The surface of the cyanobacterial phosphohistidine phosphatase SixA covered by the binder consisted mainly of one helix, the loop leading into it and the edges of neighbouring segments. It offered a small nonpolar patch bordered by lysines and amide side chains. The binder was a 66-residue minibinder that faced this surface with its first two helices and the loop between them. All structures and effects on binding described here were predicted by computation, and none was measured.

Target sequence: MKIYLIRHGIAQERVGGEDNPQRALTPKGIAKTNQVAQKFKAIETLCNLILFSPYVRAKQSAQILLDYNLAPTMEENTALLPNGDIQSWIHWLQNSDYTEEDNLILVGHQPDLANWAEILIWGGNNGKITLKKAGIIGINILDMGNPIGNSELFLLTSPKWLLTPIDS

Starting binder sequence: QSFMERVEELGVALRRQARAAGYDNLTPIEAEAILIEVLAESLEARGLLTDEHRRQIAEWRRRNGQ

Structure prediction before any mutation:
Amino acid sequence: MKIYLIRHGIAQERVGGEDNPQRALTPKGIAKTNQVAQKFKAIETLCNLILFSPYVRAKQSAQILLDYNLAPTMEENTALLPNGDIQSWIHWLQNSDYTEEDNLILVGHQPDLANWAEILIWGGNNGKITLKKAGIIGINILDMGNPIGNSELFLLTSPKWLLTPIDS
Amino acid sequence: QSFMERVEELGVALRRQARAAGYDNLTPIEAEAILIEVLAESLEARGLLTDEHRRQIAEWRRRNGQ
Repeated sequence: MKIYLIRHGIAQERVGGEDNPQRALTPKGIAKTNQVAQKFKAIETLCNLILFSPYVRAKQSAQILLDYNLAPTMEENTALLPNGDIQSWIHWLQNSDYTEEDNLILVGHQPDLANWAEILIWGGNNGKITLKKAGIIGINILDMGNPIGNSELFLLTSPKWLLTPIDS
Repeated sequence: QSFMERVEELGVALRRQARAAGYDNLTPIEAEAILIEVLAESLEARGLLTDEHRRQIAEWRRRNGQ
């Protein structure tokens, strides 16, 4: 199973340092997320599902990905909230109908998604992975029954790298 | 499709998406300014930003008060 951990796009500034769940994507965030979604088609033709954090900026980012037909459907998942528990997501996955042959997109937050990537790869995290807004981490889940410390990193990229042409 | 035609087309789409996200007051000029920034950054990163693109952007900025 491949999973693509995608950080939400550029959102409105925090007011008074507060992380408001209702902070929307900026117009620039919308435009840049559309460009990233277009380029994602060259990475993976179709995933089976888009999971997204309940936060407005994550839902809006997931909707843009859905509008590019990167998956047939999208679903909210509270494990993708800030400070969300990876064990809750693993439990959800293991109780789902998804198999080793399926691919998922997970839209969430920094540092949570980067921490999940390290936990899946190494069984713990040291804050060594940086995920940019609208950036992507690709993970191979080799064992859905025991994914922690048993998964592989195959992609870490940002809009700057994605939007740079490899061919014209 | 020319660069400025693409800016205009994507600007219309951006205004629609931005309105759905609660940005009811995004003008056509503001949307085009955002798309010019995003597309020019992308073209420059690809090594595809031409002198024609730069001339068209400069003309657009003069016409619209930057």

Each step introduced one binder mutation into the template, the best design up to that point, beginning with the starting sequence.

L14A, in helix 1, gave a much poorer predicted binder. The leucine had rested on target I30 and A31, and with alanine no reliable binding arrangement emerged. A methyl group was probably too small to cover this nonpolar patch.

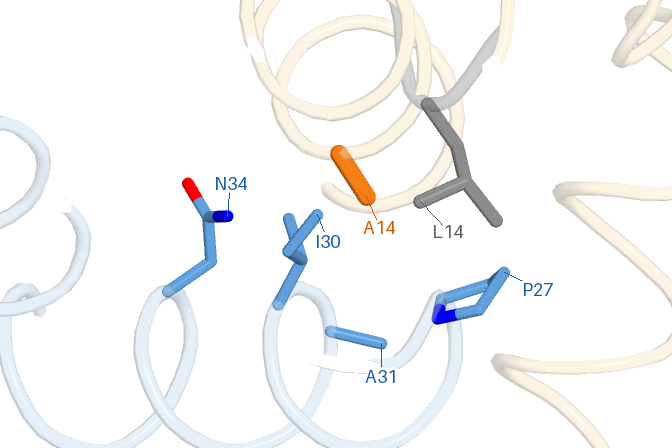
L14A beside target P27, I30, A31 and N34, with the old side chain gray, the new one orange and target residues blue. Throughout, dashed lines are the polar contacts of just the one model drawn; a bond that most other predictions lack is treated as absent in the text.

I34V, in helix 2, was predicted to be neutral and was not adopted. Valine lay against target P27 and K28 as isoleucine had, suggesting that the extra carbon was dispensable.

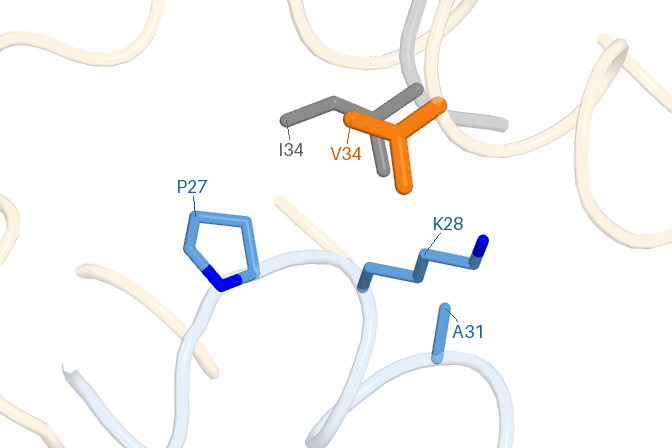
I34V with target P27, K28 and A31.

L14Y came out behind in the prediction. Tyrosine kept the contacts with target I30 and A31 and hydrogen-bonded to the backbone of P27. Binder E9 and L10 reached target Q38, but binder R6 approached the like-charged target K39, so accommodating the ring may have cost more than it gained.

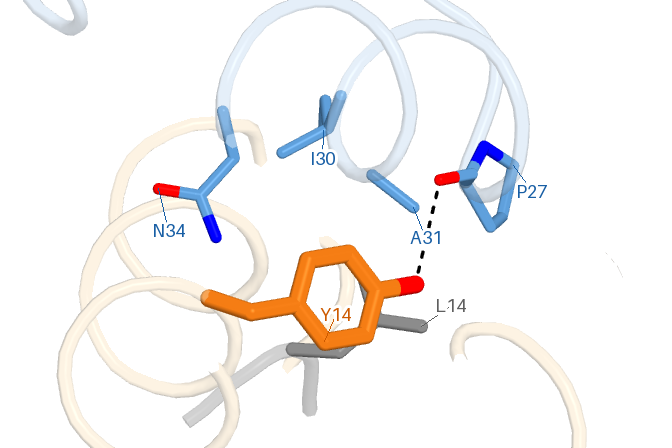
L14Y among target P27, I30, A31 and N34.

E37N, in helix 2, made no appreciable difference to the prediction, and the template stayed. The salt bridge to target K28 disappeared with no steady contact in its place, which implied that this ion pair contributed little.

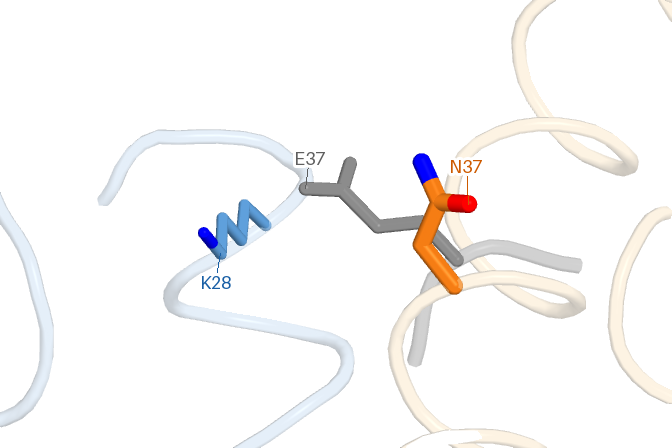
E37N opposite target K28.

S42D, further along helix 2, was predicted to be strongly beneficial and entered the template. Serine had only grazed target L163, whereas aspartate packed against it, and binder V38 gained contact with target Q35. These modest changes hardly explained so large an effect, although a negative charge plausibly suited the lysine-rich surface.

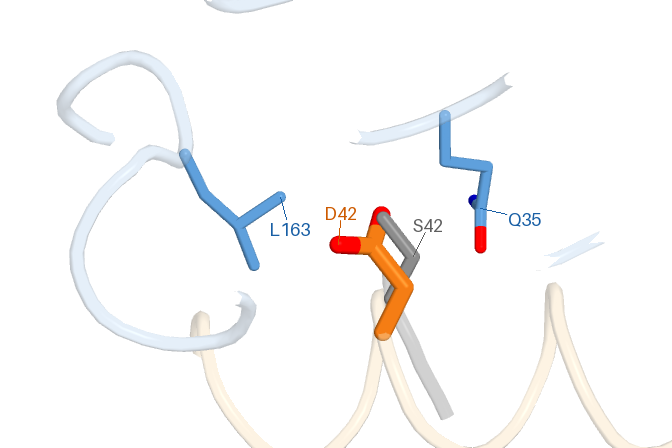
S42D near target Q35 and L163.

Y23S, in the connecting loop, was expected to give a weaker binder than the new template. Serine retained the hydrogen bond to the backbone of target L25 and the contact with P27, but lost the bond to Q12 and the packing against L25. A new bond from the backbone of binder A21 to target Q60 apparently did not compensate.

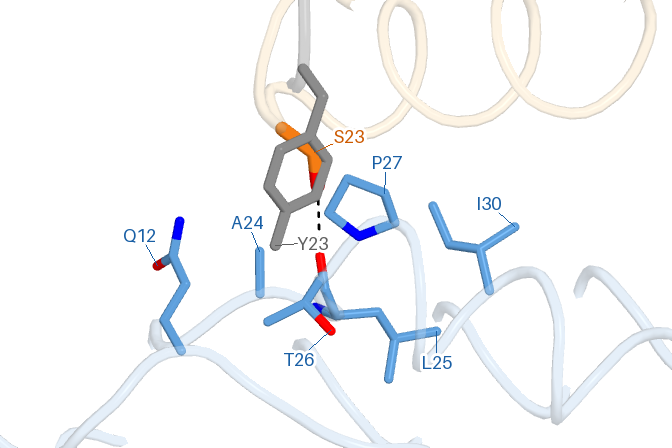
Y23S with target Q12, A24 to P27, and I30.

Y23H came out level in the prediction, and tyrosine was retained. Histidine bonded to the backbone of target L25 and touched P27, giving up the Q12 bond and L25 packing just as serine had. The contacts did not distinguish the two, but the ring may have filled the site better.

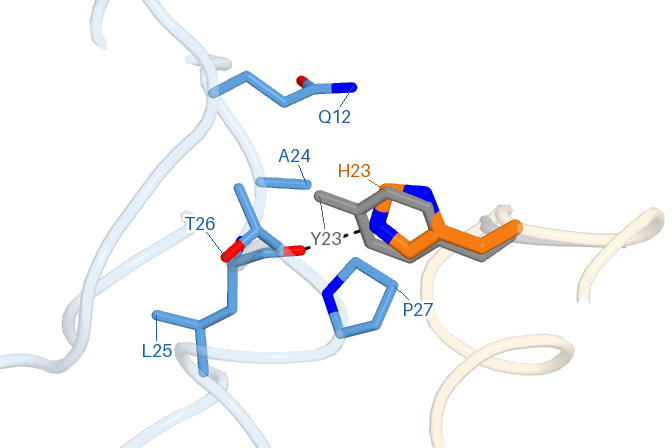
Y23H beside target Q12 and A24 to P27.

L14Y, repeated on the template carrying D42, fell far behind in the prediction. Tyrosine covered target P27, I30 and A31, as leucine did in this template, and again bonded to the P27 backbone. Despite gains elsewhere, binder Q17, Y23 and V38 lost their packing against target I30, L25 and Q35, respectively, suggesting that the bulky ring shifted the interface.

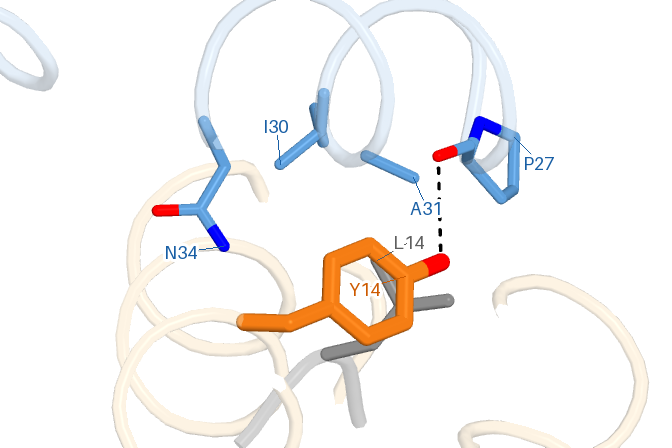
L14Y against target P27, I30, A31 and N34.

V38G, in helix 2, was predicted to be severely deleterious. Valine had sat against target A31, K32 and Q35, and without it the binder could not be placed with confidence. Glycine removed the packing side chain and may also have loosened the helix.

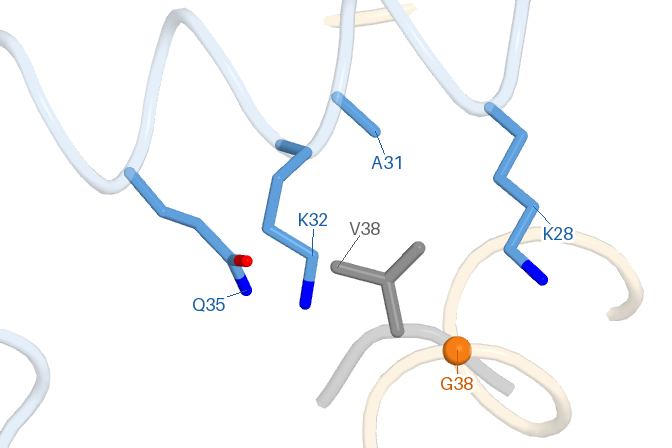
V38G facing target K28, A31, K32 and Q35.

Y23F yielded a poorer predicted binder. Phenylalanine lay against target Q12, L25, T26 and P27 but made neither of tyrosine's hydrogen bonds. Taken with serine and histidine, this suggested that the site preferred a ring that could also form a hydrogen bond.

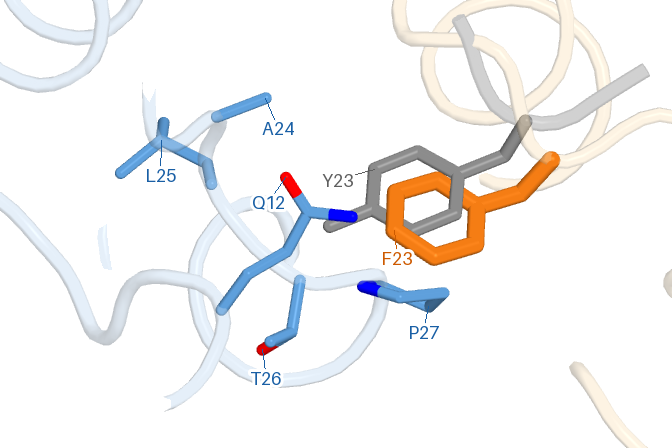
Y23F alongside target Q12 and A24 to P27.

With L14M, the design was expected to be a much weaker binder. Methionine reached target P27 and A31 but not I30, and the salt bridge from binder E41 to target K32 was lost, as was the contact of binder V38 with target Q35. The flexible, unbranched chain seemed a poor substitute for leucine's shape.

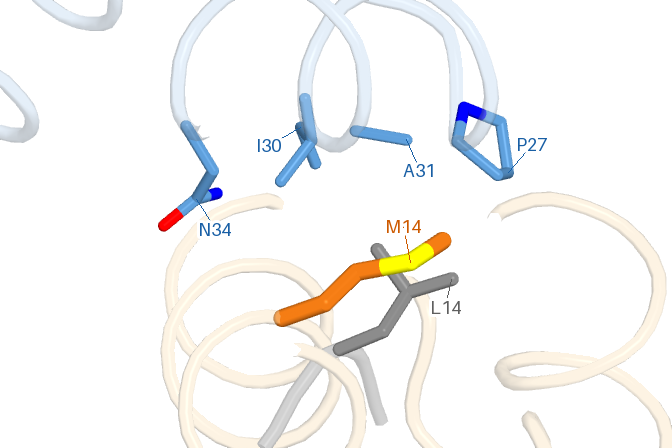
L14M with target P27, I30, A31 and N34.

Q17M, in helix 1, was predicted to be deleterious. Methionine touched target I30 and N34 but lacked glutamine's hydrogen bond to N34, the likeliest reason for the decline. Binder V38 also parted from target Q35.

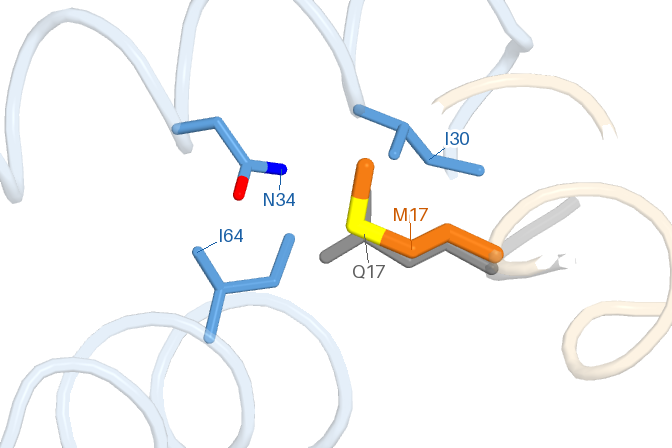
Q17M near target I30, N34 and I64.

L39F, in helix 2, was neutral in the prediction and was not carried forward. Both side chains merely brushed target Q35, so the added bulk probably had little to act on.

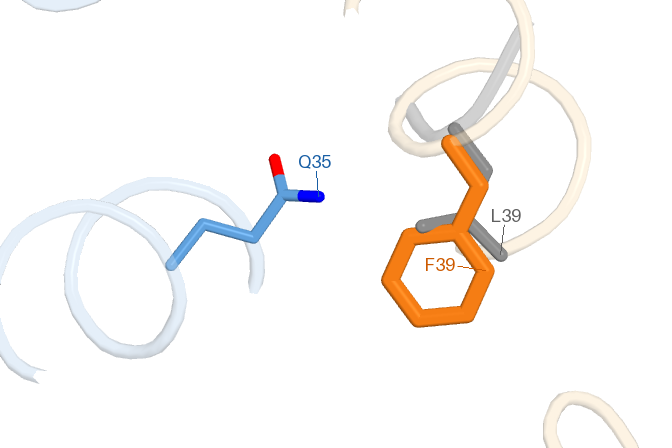
L39F next to target Q35.

L14I came out behind the template in the prediction. Isoleucine held target I30 and A31 but missed P27, while binder V38 and E41 lost their links to target Q35 and K32, respectively. Since the two isomers are the same size, the position of the branch appeared to matter.

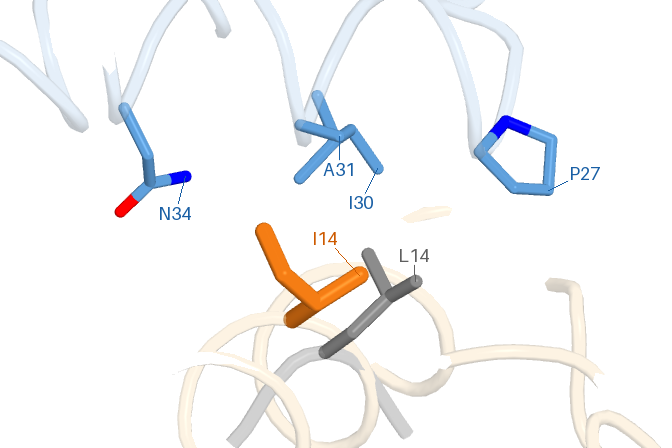
L14I beside target P27, I30, A31 and N34.

I34L produced a far poorer predicted binder. Leucine stayed on target P27 but left K28, although binder R46 gained contact with target T164. Given the tolerance of valine, branching at the β-carbon probably helped this position meet the nonpolar stem of the lysine.

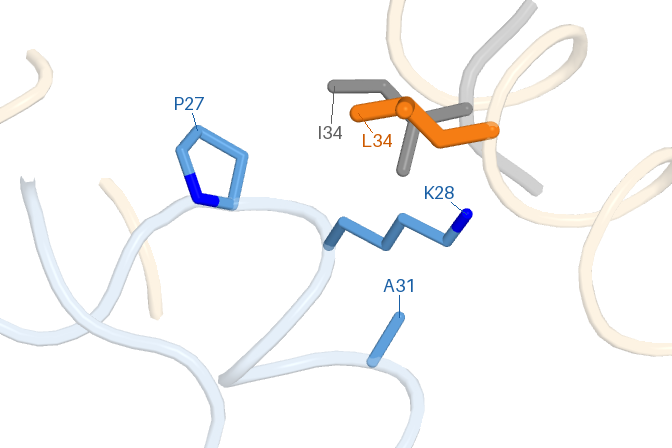
I34L against target P27, K28 and A31.

E37W was predicted to be highly deleterious. Tryptophan exchanged the salt bridge with target K28 for packing against the same residue. Because asparagine had shed that bridge harmlessly, the large, hydrophobic indole was a likelier cause than the missing charge.

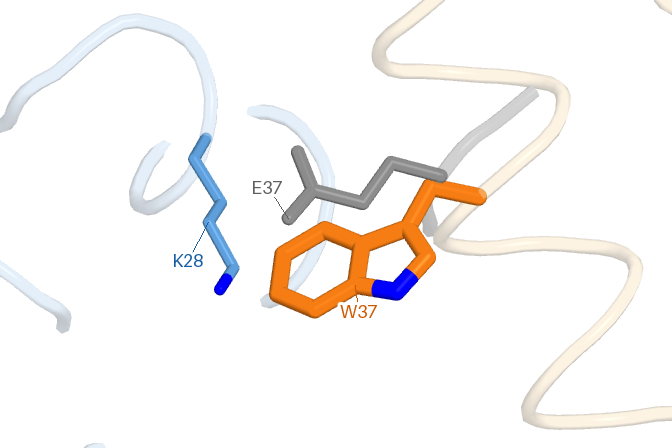
E37W with target K28.

L26Q, in the binder's loop, was expected to make a far weaker binder. Leucine had leaned on target P27, and the glutamine variant gave no dependable model of the complex. A polar amide was presumably a poor partner for the proline ring, or unsettled the loop itself.

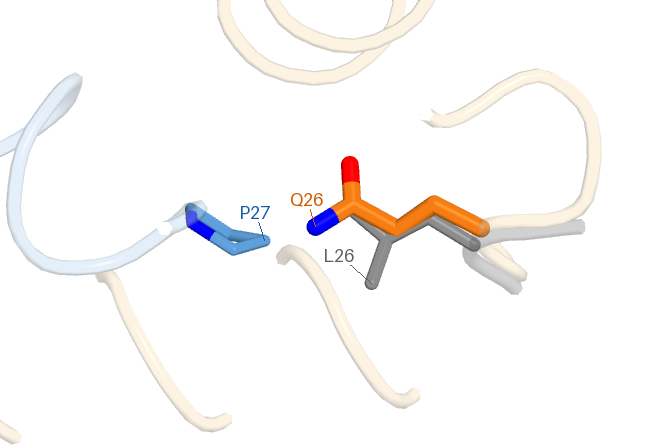
L26Q next to target P27.

A21W, in helix 1, came out ahead in the prediction and joined the template. Alanine had scarcely reached target A24, I30 and Q60, whereas tryptophan spread across I30, Q60, Q63 and I64. Binder Q17 and L35 also gained contacts with target I64 and A31, respectively. The indole seemed to fill vacant space, extending the interface onto a second target helix.

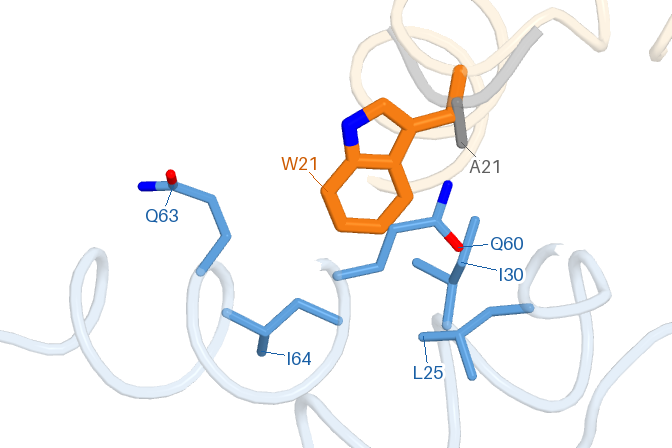
A21W among target L25, I30, Q60, Q63 and I64.

Q17P gave a much poorer predicted binder than the template carrying W21. Proline kept the contact with target I30 but lost I64 and the hydrogen bond to N34, and binder V38 separated from target A31. Lacking a backbone amide hydrogen, proline probably also distorted helix 1.

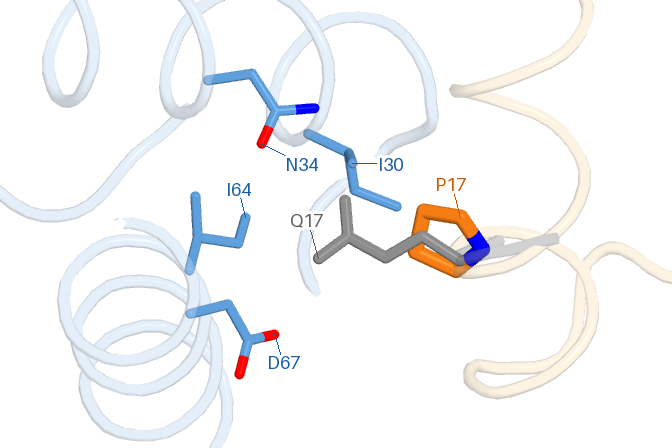
Q17P with target I30, N34, I64 and D67.

The best design overall was S42D+A21W, which was expected to be a much stronger binder than the starting design. In its confidently modelled interface, binder D42 formed a salt bridge with target K39, a possible further explanation for the benefit of aspartate.

Final binder sequence: QSFMERVEELGVALRRQARAWGYDNLTPIEAEAILIEVLAEDLEARGLLTDEHRRQIAEWRRRNGQ

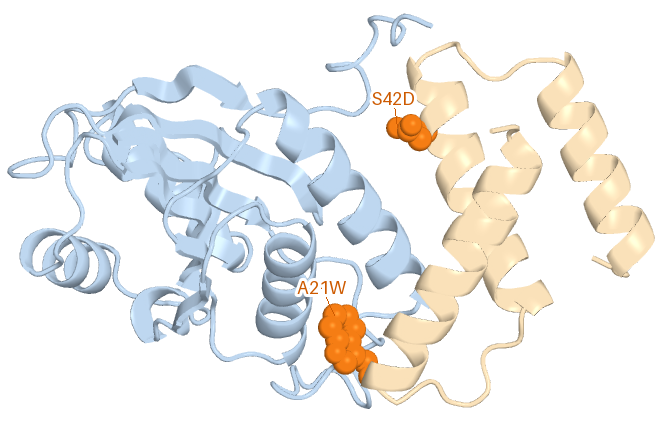
The final complex, with the target pale blue, the binder pale orange and the side chains from S42D+A21W as orange spheres.

Taken together, the predictions favored closely fitted nonpolar side chains over the target helix from P27 to K32: leucine at binder positions 14 and 26, isoleucine or valine at 34, and valine at 38. Around this core they favored tryptophan at 21 to reach target Q60, Q63 and I64, glutamine at 17 to bond with target N34, and a polar ring, tyrosine or histidine, at 23. Acidic residues on helix 2 matched the target's lysines, with aspartate at 42 giving the largest predicted gain, while 37 tolerated asparagine and the peripheral 39 tolerated phenylalanine. The predictions argued against shrinking, enlarging or reshaping binder L14, against leucine at 34 or tryptophan at 37, against a polar residue at 26, and against glycine or proline at helical contact positions.